# Mutating a nanobody against L-rhamnose mutarotase

Target, L-rhamnose mutarotase: MRSVLALDLKDDAELIAQYEAHHRRIWPEIARHLRQHGVTAMEIYRLGTRMMMIMETDDAVFDAAAMAAATADDPKVREWEELMWRFQAPTPWTPTGQKWIPMTRIFDLAGQAGEEDQED

Starting nanobody: EVQLVESGGRLVRTGGSLRLSCAASGFTSSINVLGWFRQAPGKEREVVAAISLESDSTWHADFVKGRFTISRDNAKNTVYLQMNSLKPEDTAVYYCAAMDIYGGLGGSYYWGQGTQVTVSS

Computed backbone of the complex, before any changes:
Amino acid sequence: MRSVLALDLKDDAELIAQYEAHHRRIWPEIARHLRQHGVTAMEIYRLGTRMMMIMETDDAVFDAAAMAAATADDPKVREWEELMWRFQAPTPWTPTGQKWIPMTRIFDLAGQAGEEDQED
Amino acid sequence: EVQLVESGGRLVRTGGSLRLSCAASGFTSSINVLGWFRQAPGKEREVVAAISLESDSTWHADFVKGRFTISRDNAKNTVYLQMNSLKPEDTAVYYCAAMDIYGGLGGSYYWGQGTQVTVSS
């Protein structure tokens, strides 16, 4: 499964640089946590203060309930999330108290008619 | 705003059963997990069970497997914890929680006020 999420950064060049520095080499505990729970790919992109995450999960492994439980039980993962709050900001559409929020897919070429004017 | 209201905690005897309920409201589309936590006196809060709102898959801690079952009513934003074969060490305040676990990075936790479960010898 592929998910796309949005989050902003605080509009401070030094904080943005620090955020990017943290992501050049994330804590090993965080990388292990992601991989153990079936995250097979994750990329984060920035344009100004707006970020987009593209995440892929293995549907045979990924389980949001199990991942939430592991997050709750791991002080190192919680510490990383608290550190991230230092840099992150809600988007104008982010509900109060939330961080990464899913974006709505409005177009998928694979779901479009190609030359289907002719039925088989 | 997210609101969580637990109910059903009471005194029960060892070996007894109890069902906790959590009425949940005010969710946005980013909340994707509901769970039960507990905190015994002098101990840290610990996760007991969790359920995905997207797939209905469940997770249970090893110390409650075979005894506790999390479930929810698909027609309502209500989550349950069926507790069987209760032991004195299950005595705790039980909290309902809502979580936005996207990307595996963990987000916000929203908590109810808790409901007391006491298991007597």

The site included an alanine-rich target helix, A64 to A72, covered by binder V33, F37, V47, A50, W59, M99 and I101. CDR1 and CDR3 also met the target's P95 to P102 loop. Numbering is sequential along each chain.

All structures and binding changes were computed, and none was checked by experiment. Each candidate was built from and compared with the reference, the best design so far.

## Candidate 1: I101T+G103N+G106L

In CDR3, I101 lay against target M67 and A68, while G103 grazed target M53, and G106 target T71 and E81. Predicted binding was reduced, and the reference stayed. T101 kept only target A68, while N103 and L106 reached target M53 and E81. Replacing two glycines may have strained the loop, but no mutation was isolated.

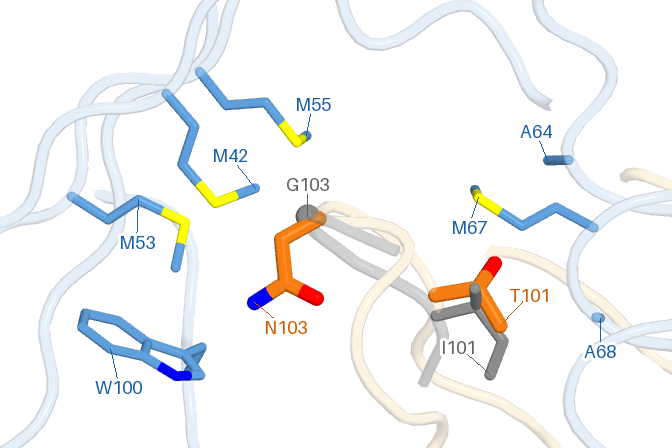
I101T and G103N near target M53, M67 and A68, with old side chains gray, new ones orange and target residues blue. Dashes in these pictures mark polar contacts in a single prediction; only those that persist from model to model count as bonds in the text.

## Candidate 2: E54D+S55G+Y102F

E54 and S55 in CDR2 had no steady partners; Y102 in CDR3 touched target L5 and P102. Predicted binding was essentially unchanged, so nothing was kept. F102 met target L5 and M55, and binder Y109 lost target A72. The tyrosine hydroxyl appeared dispensable.

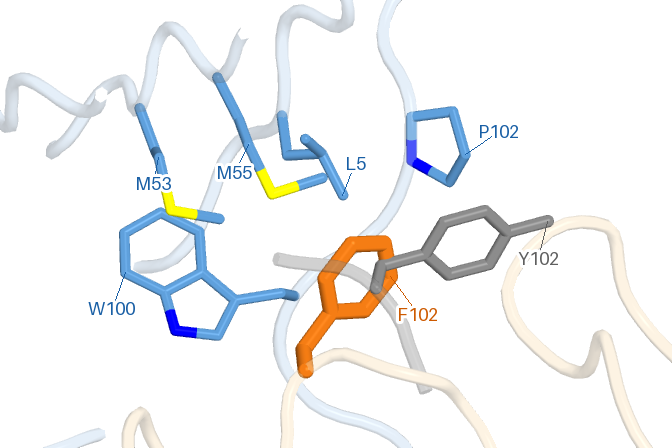
Y102F among target L5, M55 and P102.

## Candidate 3: A50Y

A50 in CDR2 rested on target A65. The mutation was predicted to destabilize the complex and was dropped. Tyrosine added target A68 and A69, but binder V47 and Y109 lost their helix contacts, suggesting that the ring displaced its neighbors.

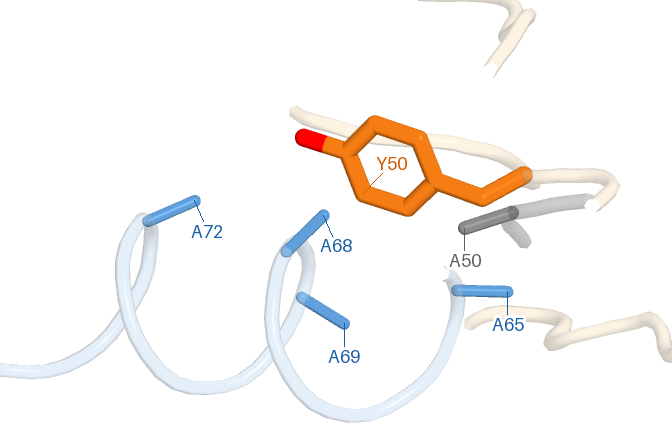
A50Y beside target A65, A68 and A69.

## Candidate 4: V33Y+D100G+Y110W

V33 in CDR1 covered target A64, A65 and A68. In CDR3, D100 had no steady partner, and Y110 hydrogen-bonded to the backbone of target T96 and G97. By the model, this candidate was far less likely to bind, and it was discarded. The pose shifted: Y33 bonded to target D63, while binder T28, S57 and position 110 lost their hydrogen bonds. Bulk against the helix was a plausible cause.

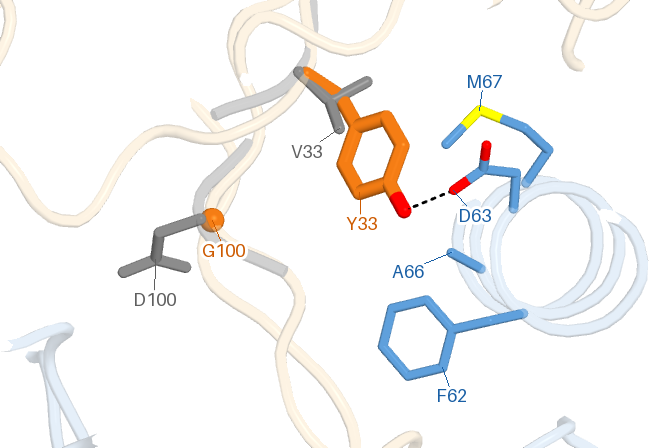
V33Y and D100G near target D63, A66 and M67, with the old binder laid onto the new pose.

## Candidate 5: I51V

I51 in CDR2 only brushed target A65. Predicted binding held level, and the reference stayed. Valine was equally peripheral, which probably made the missing methyl unimportant.

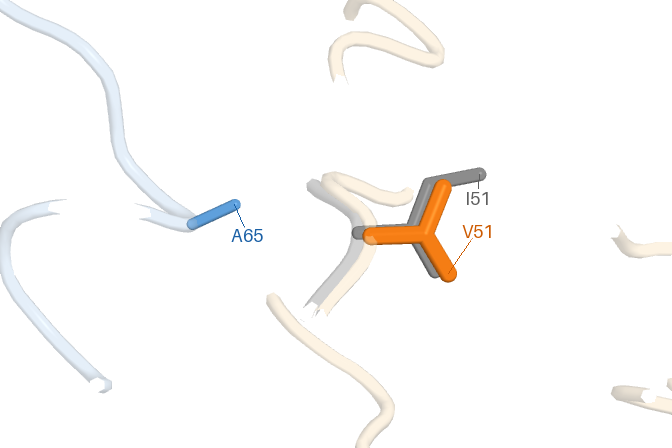
I51V near target A65.

## Candidate 6: V33M

Binder V33 sat against target A64, A65 and A68. Methionine sharply reduced predicted binding and was rejected. No reliable pose emerged, so there were no contacts to read, but a longer side chain may not have fitted so near the helix.

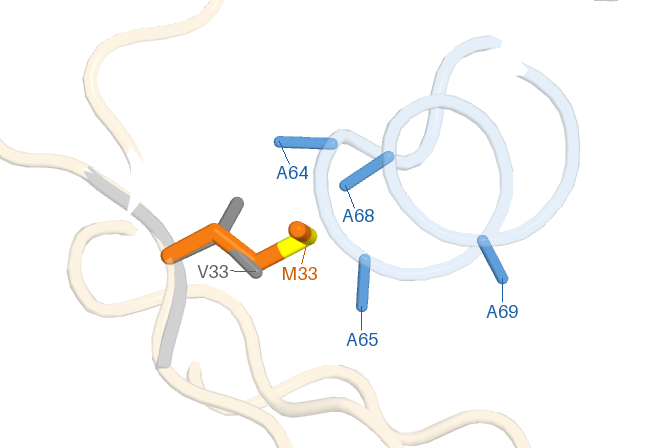
V33M laid onto the earlier pose, beside target A64, A65 and A68.

## Candidate 7: I51F+S57I+G103I

Binder S57 hydrogen-bonded to target D63, while I51 and G103 skimmed target A65 and M53. The set was predicted to destabilize the complex greatly and was dropped. The binder could not be placed with confidence. Isoleucine cannot supply serine's hydrogen bond, and all three mutations added bulk, so any could have contributed.

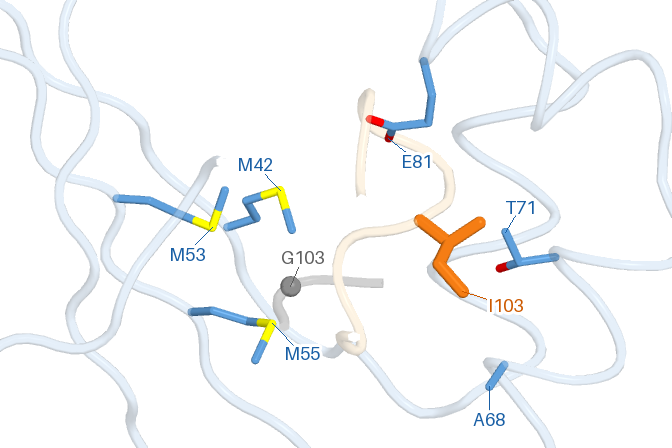
G103I laid onto the earlier pose, near target M42, M53 and M55.

## Candidate 8: I101N

Binder I101 contacted target M67 and A68. The candidate was about as likely to bind, by the model, and was not adopted. Asparagine lost target M67 but touched A64 and hydrogen-bonded to its backbone, perhaps an even trade.

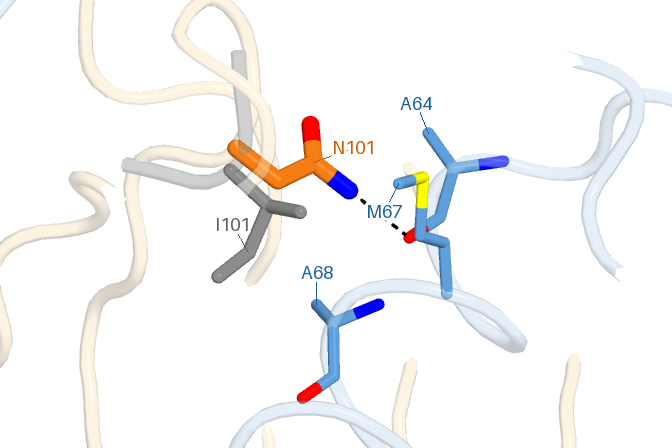
I101N with target A64, M67 and A68.

## Candidate 9: W59R

W59 in CDR2 spanned target A65, A66 and A69. Predicted binding fell, so tryptophan stayed. Arginine formed a salt bridge with target D63 but gave up A69. A broad ring probably suited these alanine methyls better than a flexible, charged chain.

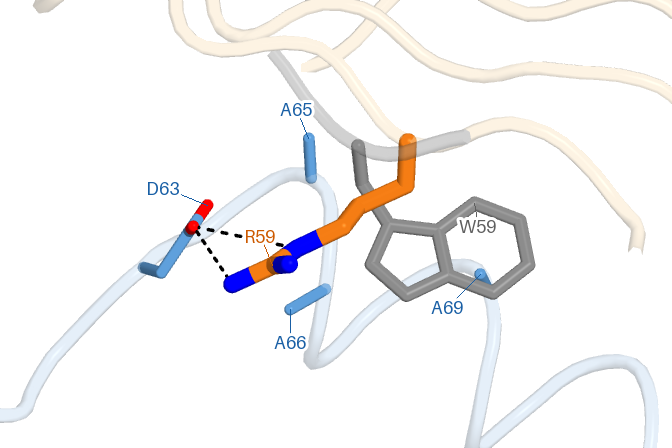
W59R beside target D63, A65, A66 and A69.

## Candidate 10: S30G

S30 in CDR1 hydrogen-bonded to target Q98. Predicted binding improved, and this became the reference. Glycine made only glancing contact with target Q98 and P102, so contacts did not explain the gain; added backbone freedom may have helped.

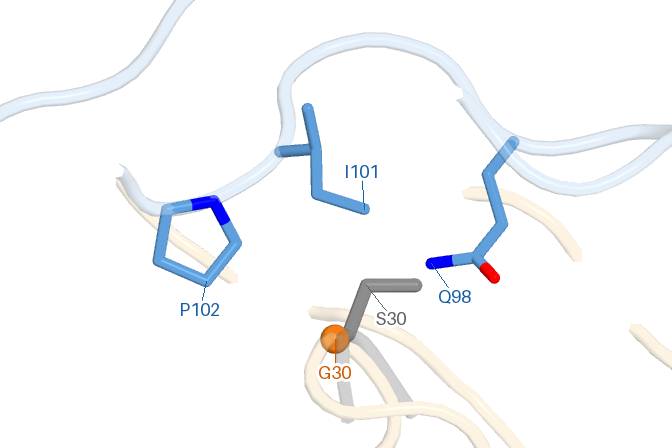
S30G near target Q98 and P102.

## Candidate 11: T28Y+W59D+L105E

Binder T28 touched target P95 and bonded to Q98. Binder W59 covered the helix, and L105 lay on target M42 and M53. By the model, the candidate was much less likely to bind, and the reference stood. No dependable pose was found. Placing two carboxylates at nonpolar surfaces may have been costly, as may enlarging position 28.

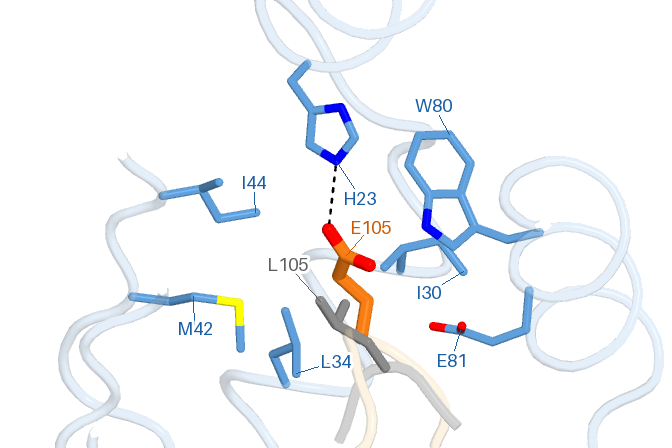
L105E near target L34, M42 and E81.

## Candidate 12: I101V+Y102F+L105R

These CDR3 residues touched target M67 and A68, L5 and P102, and M42 and M53, respectively. Together the mutations were predicted to stabilize the complex, and they joined S30G in the reference. In a shifted pose, V101 met target A64 and M67, and its backbone bonded to target T71. F102 settled among target M53, M55 and W100, while R105 grazed target E82. Better ring burial may have helped, though Y102F had brought no net gain in candidate 2's combination.

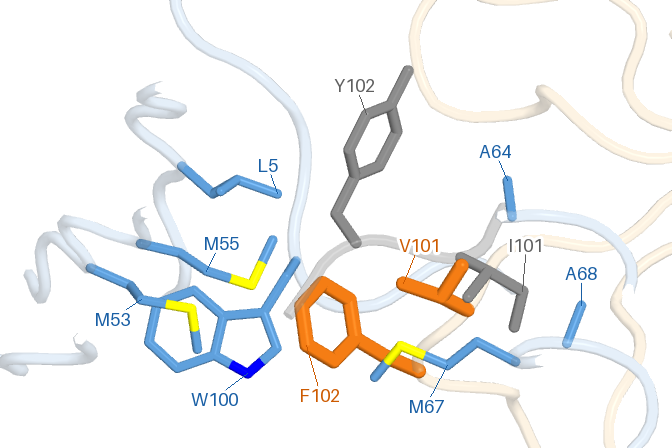
Y102F and I101V near target M53, M55, M67 and W100, with the old binder laid onto the new pose.

## Candidate 13: I31N+S52F+Y110L

Binder I31 touched target Q98, S52 skimmed target A64 and A65, and Y110 bonded to the target T96 backbone. Predicted binding was greatly reduced, and the set was discarded. F52 reached target A64 and binder N32 bonded to target Q98, but binder positions 28, 57 and 110 lost their hydrogen bonds. Those losses probably outweighed the gains.

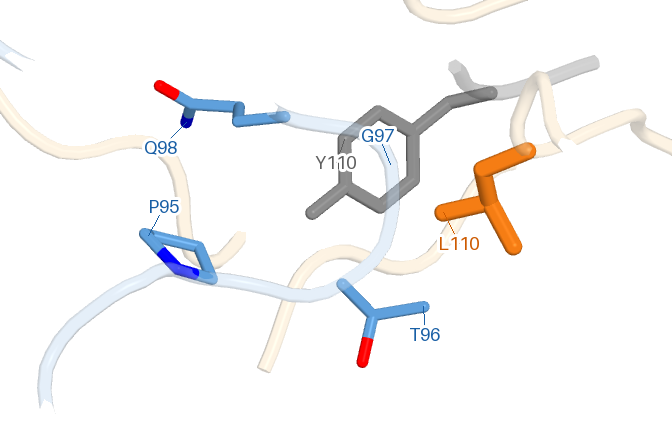
Y110L beside target T96, G97 and Q98.

## Candidate 14: V101L

Binder V101 lay on target A64 and M67, with a backbone bond to T71. There was no appreciable change in predicted binding, and valine stayed. Leucine kept those contacts and added target F62, suggesting spare room but little reward for filling it.

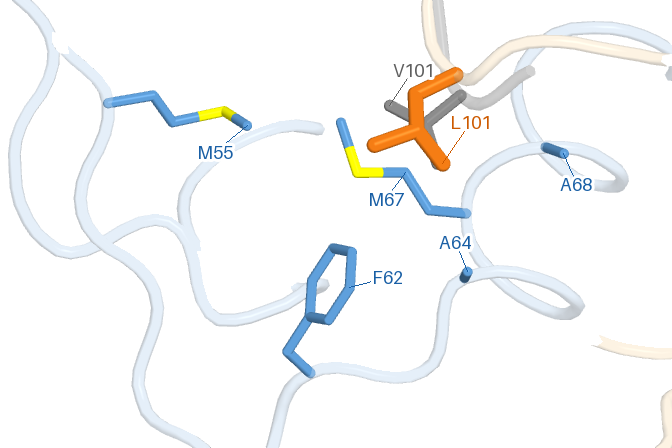
V101L among target F62, A64 and M67.

## Candidate 15: S57H+D100W+V101S

Binder S57 bonded to target D63, D100 grazed target A68 and W100, and binder V101 met the helix. Predicted binding was about the same, leaving the reference in place. H57 lost the bond and S101 kept only target A64, but the new tryptophan reached target G97 and Q98. Gains and losses may have cancelled.

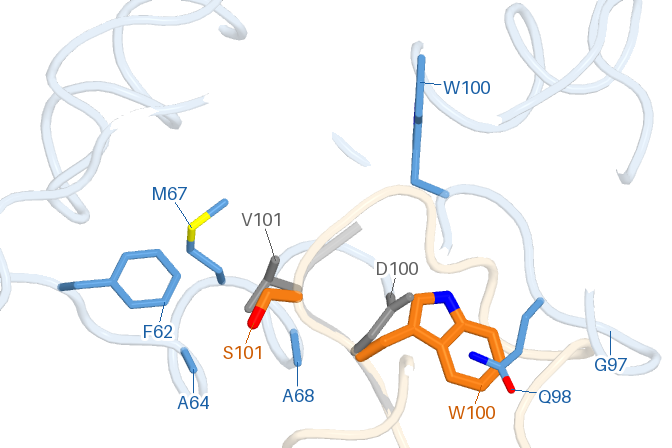
V101S and D100W near target A64, M67, G97 and Q98.

## Candidate 16: V33A+L53I+D100S

Binder V33 covered target A64, A65 and A68, whereas L53 in CDR2 had no steady partner and D100 only faint ones. This candidate was more likely to bind, by the model, and became the reference. The new residues made little or no contact, but binder S29, V101 and F102 gained target P102, F62 and L5, respectively. Smaller side chains may have let the loops settle, though no single mutation could be credited.

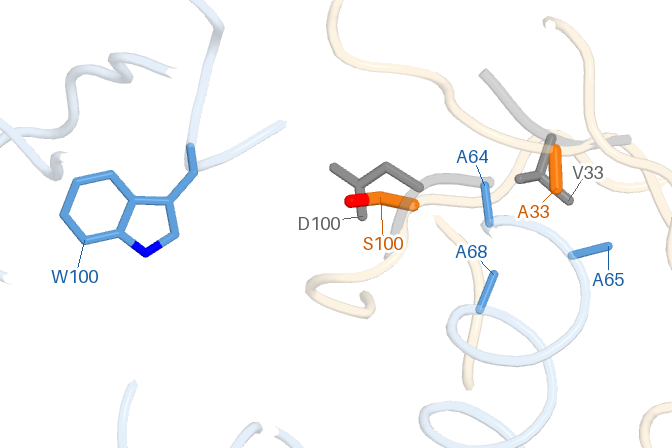
V33A and D100S near target A64, A65, A68 and W100.

## S30G+V33A+L53I+D100S+I101V+Y102F+L105R

Candidate 16 was the best overall. By the model, it was far more likely to bind than the starting nanobody, and its interface was confidently predicted.

Final nanobody: EVQLVESGGRLVRTGGSLRLSCAASGFTSGINALGWFRQAPGKEREVVAAISIESDSTWHADFVKGRFTISRDNAKNTVYLQMNSLKPEDTAVYYCAAMSVFGGRGGSYYWGQGTQVTVSS

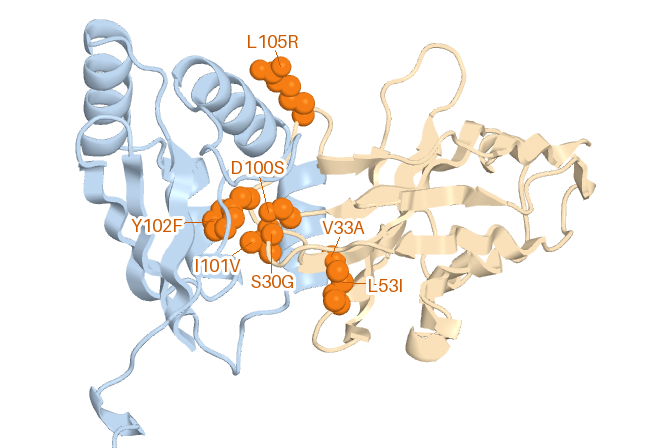
The final complex, with the target pale blue, the binder pale orange and side chains that differ from the start as orange spheres.

## What the predictions favored

Against the target's alanine-rich helix, the predictions favored small binder residues at 33 and 50, a broad ring at 59, and nonpolar cover from F37, V47 and M99. Binder F102 supplied an aromatic ring for the hydrophobic patch of target L5, M53, M55 and W100. Binder position 101 tolerated varied side chains, and glycine was preferred to serine at 30.

Hydroxyl-bearing binder residues provided polar anchors: T28 to target Q98, Y110 to target T96 and Q98, and S57 to target D63, although S57 was replaceable in one combination. The predictions argued against bulk at 33 or 50, charge at 59, and losing several anchors together. An added contact often brought no predicted benefit when existing ones were lost.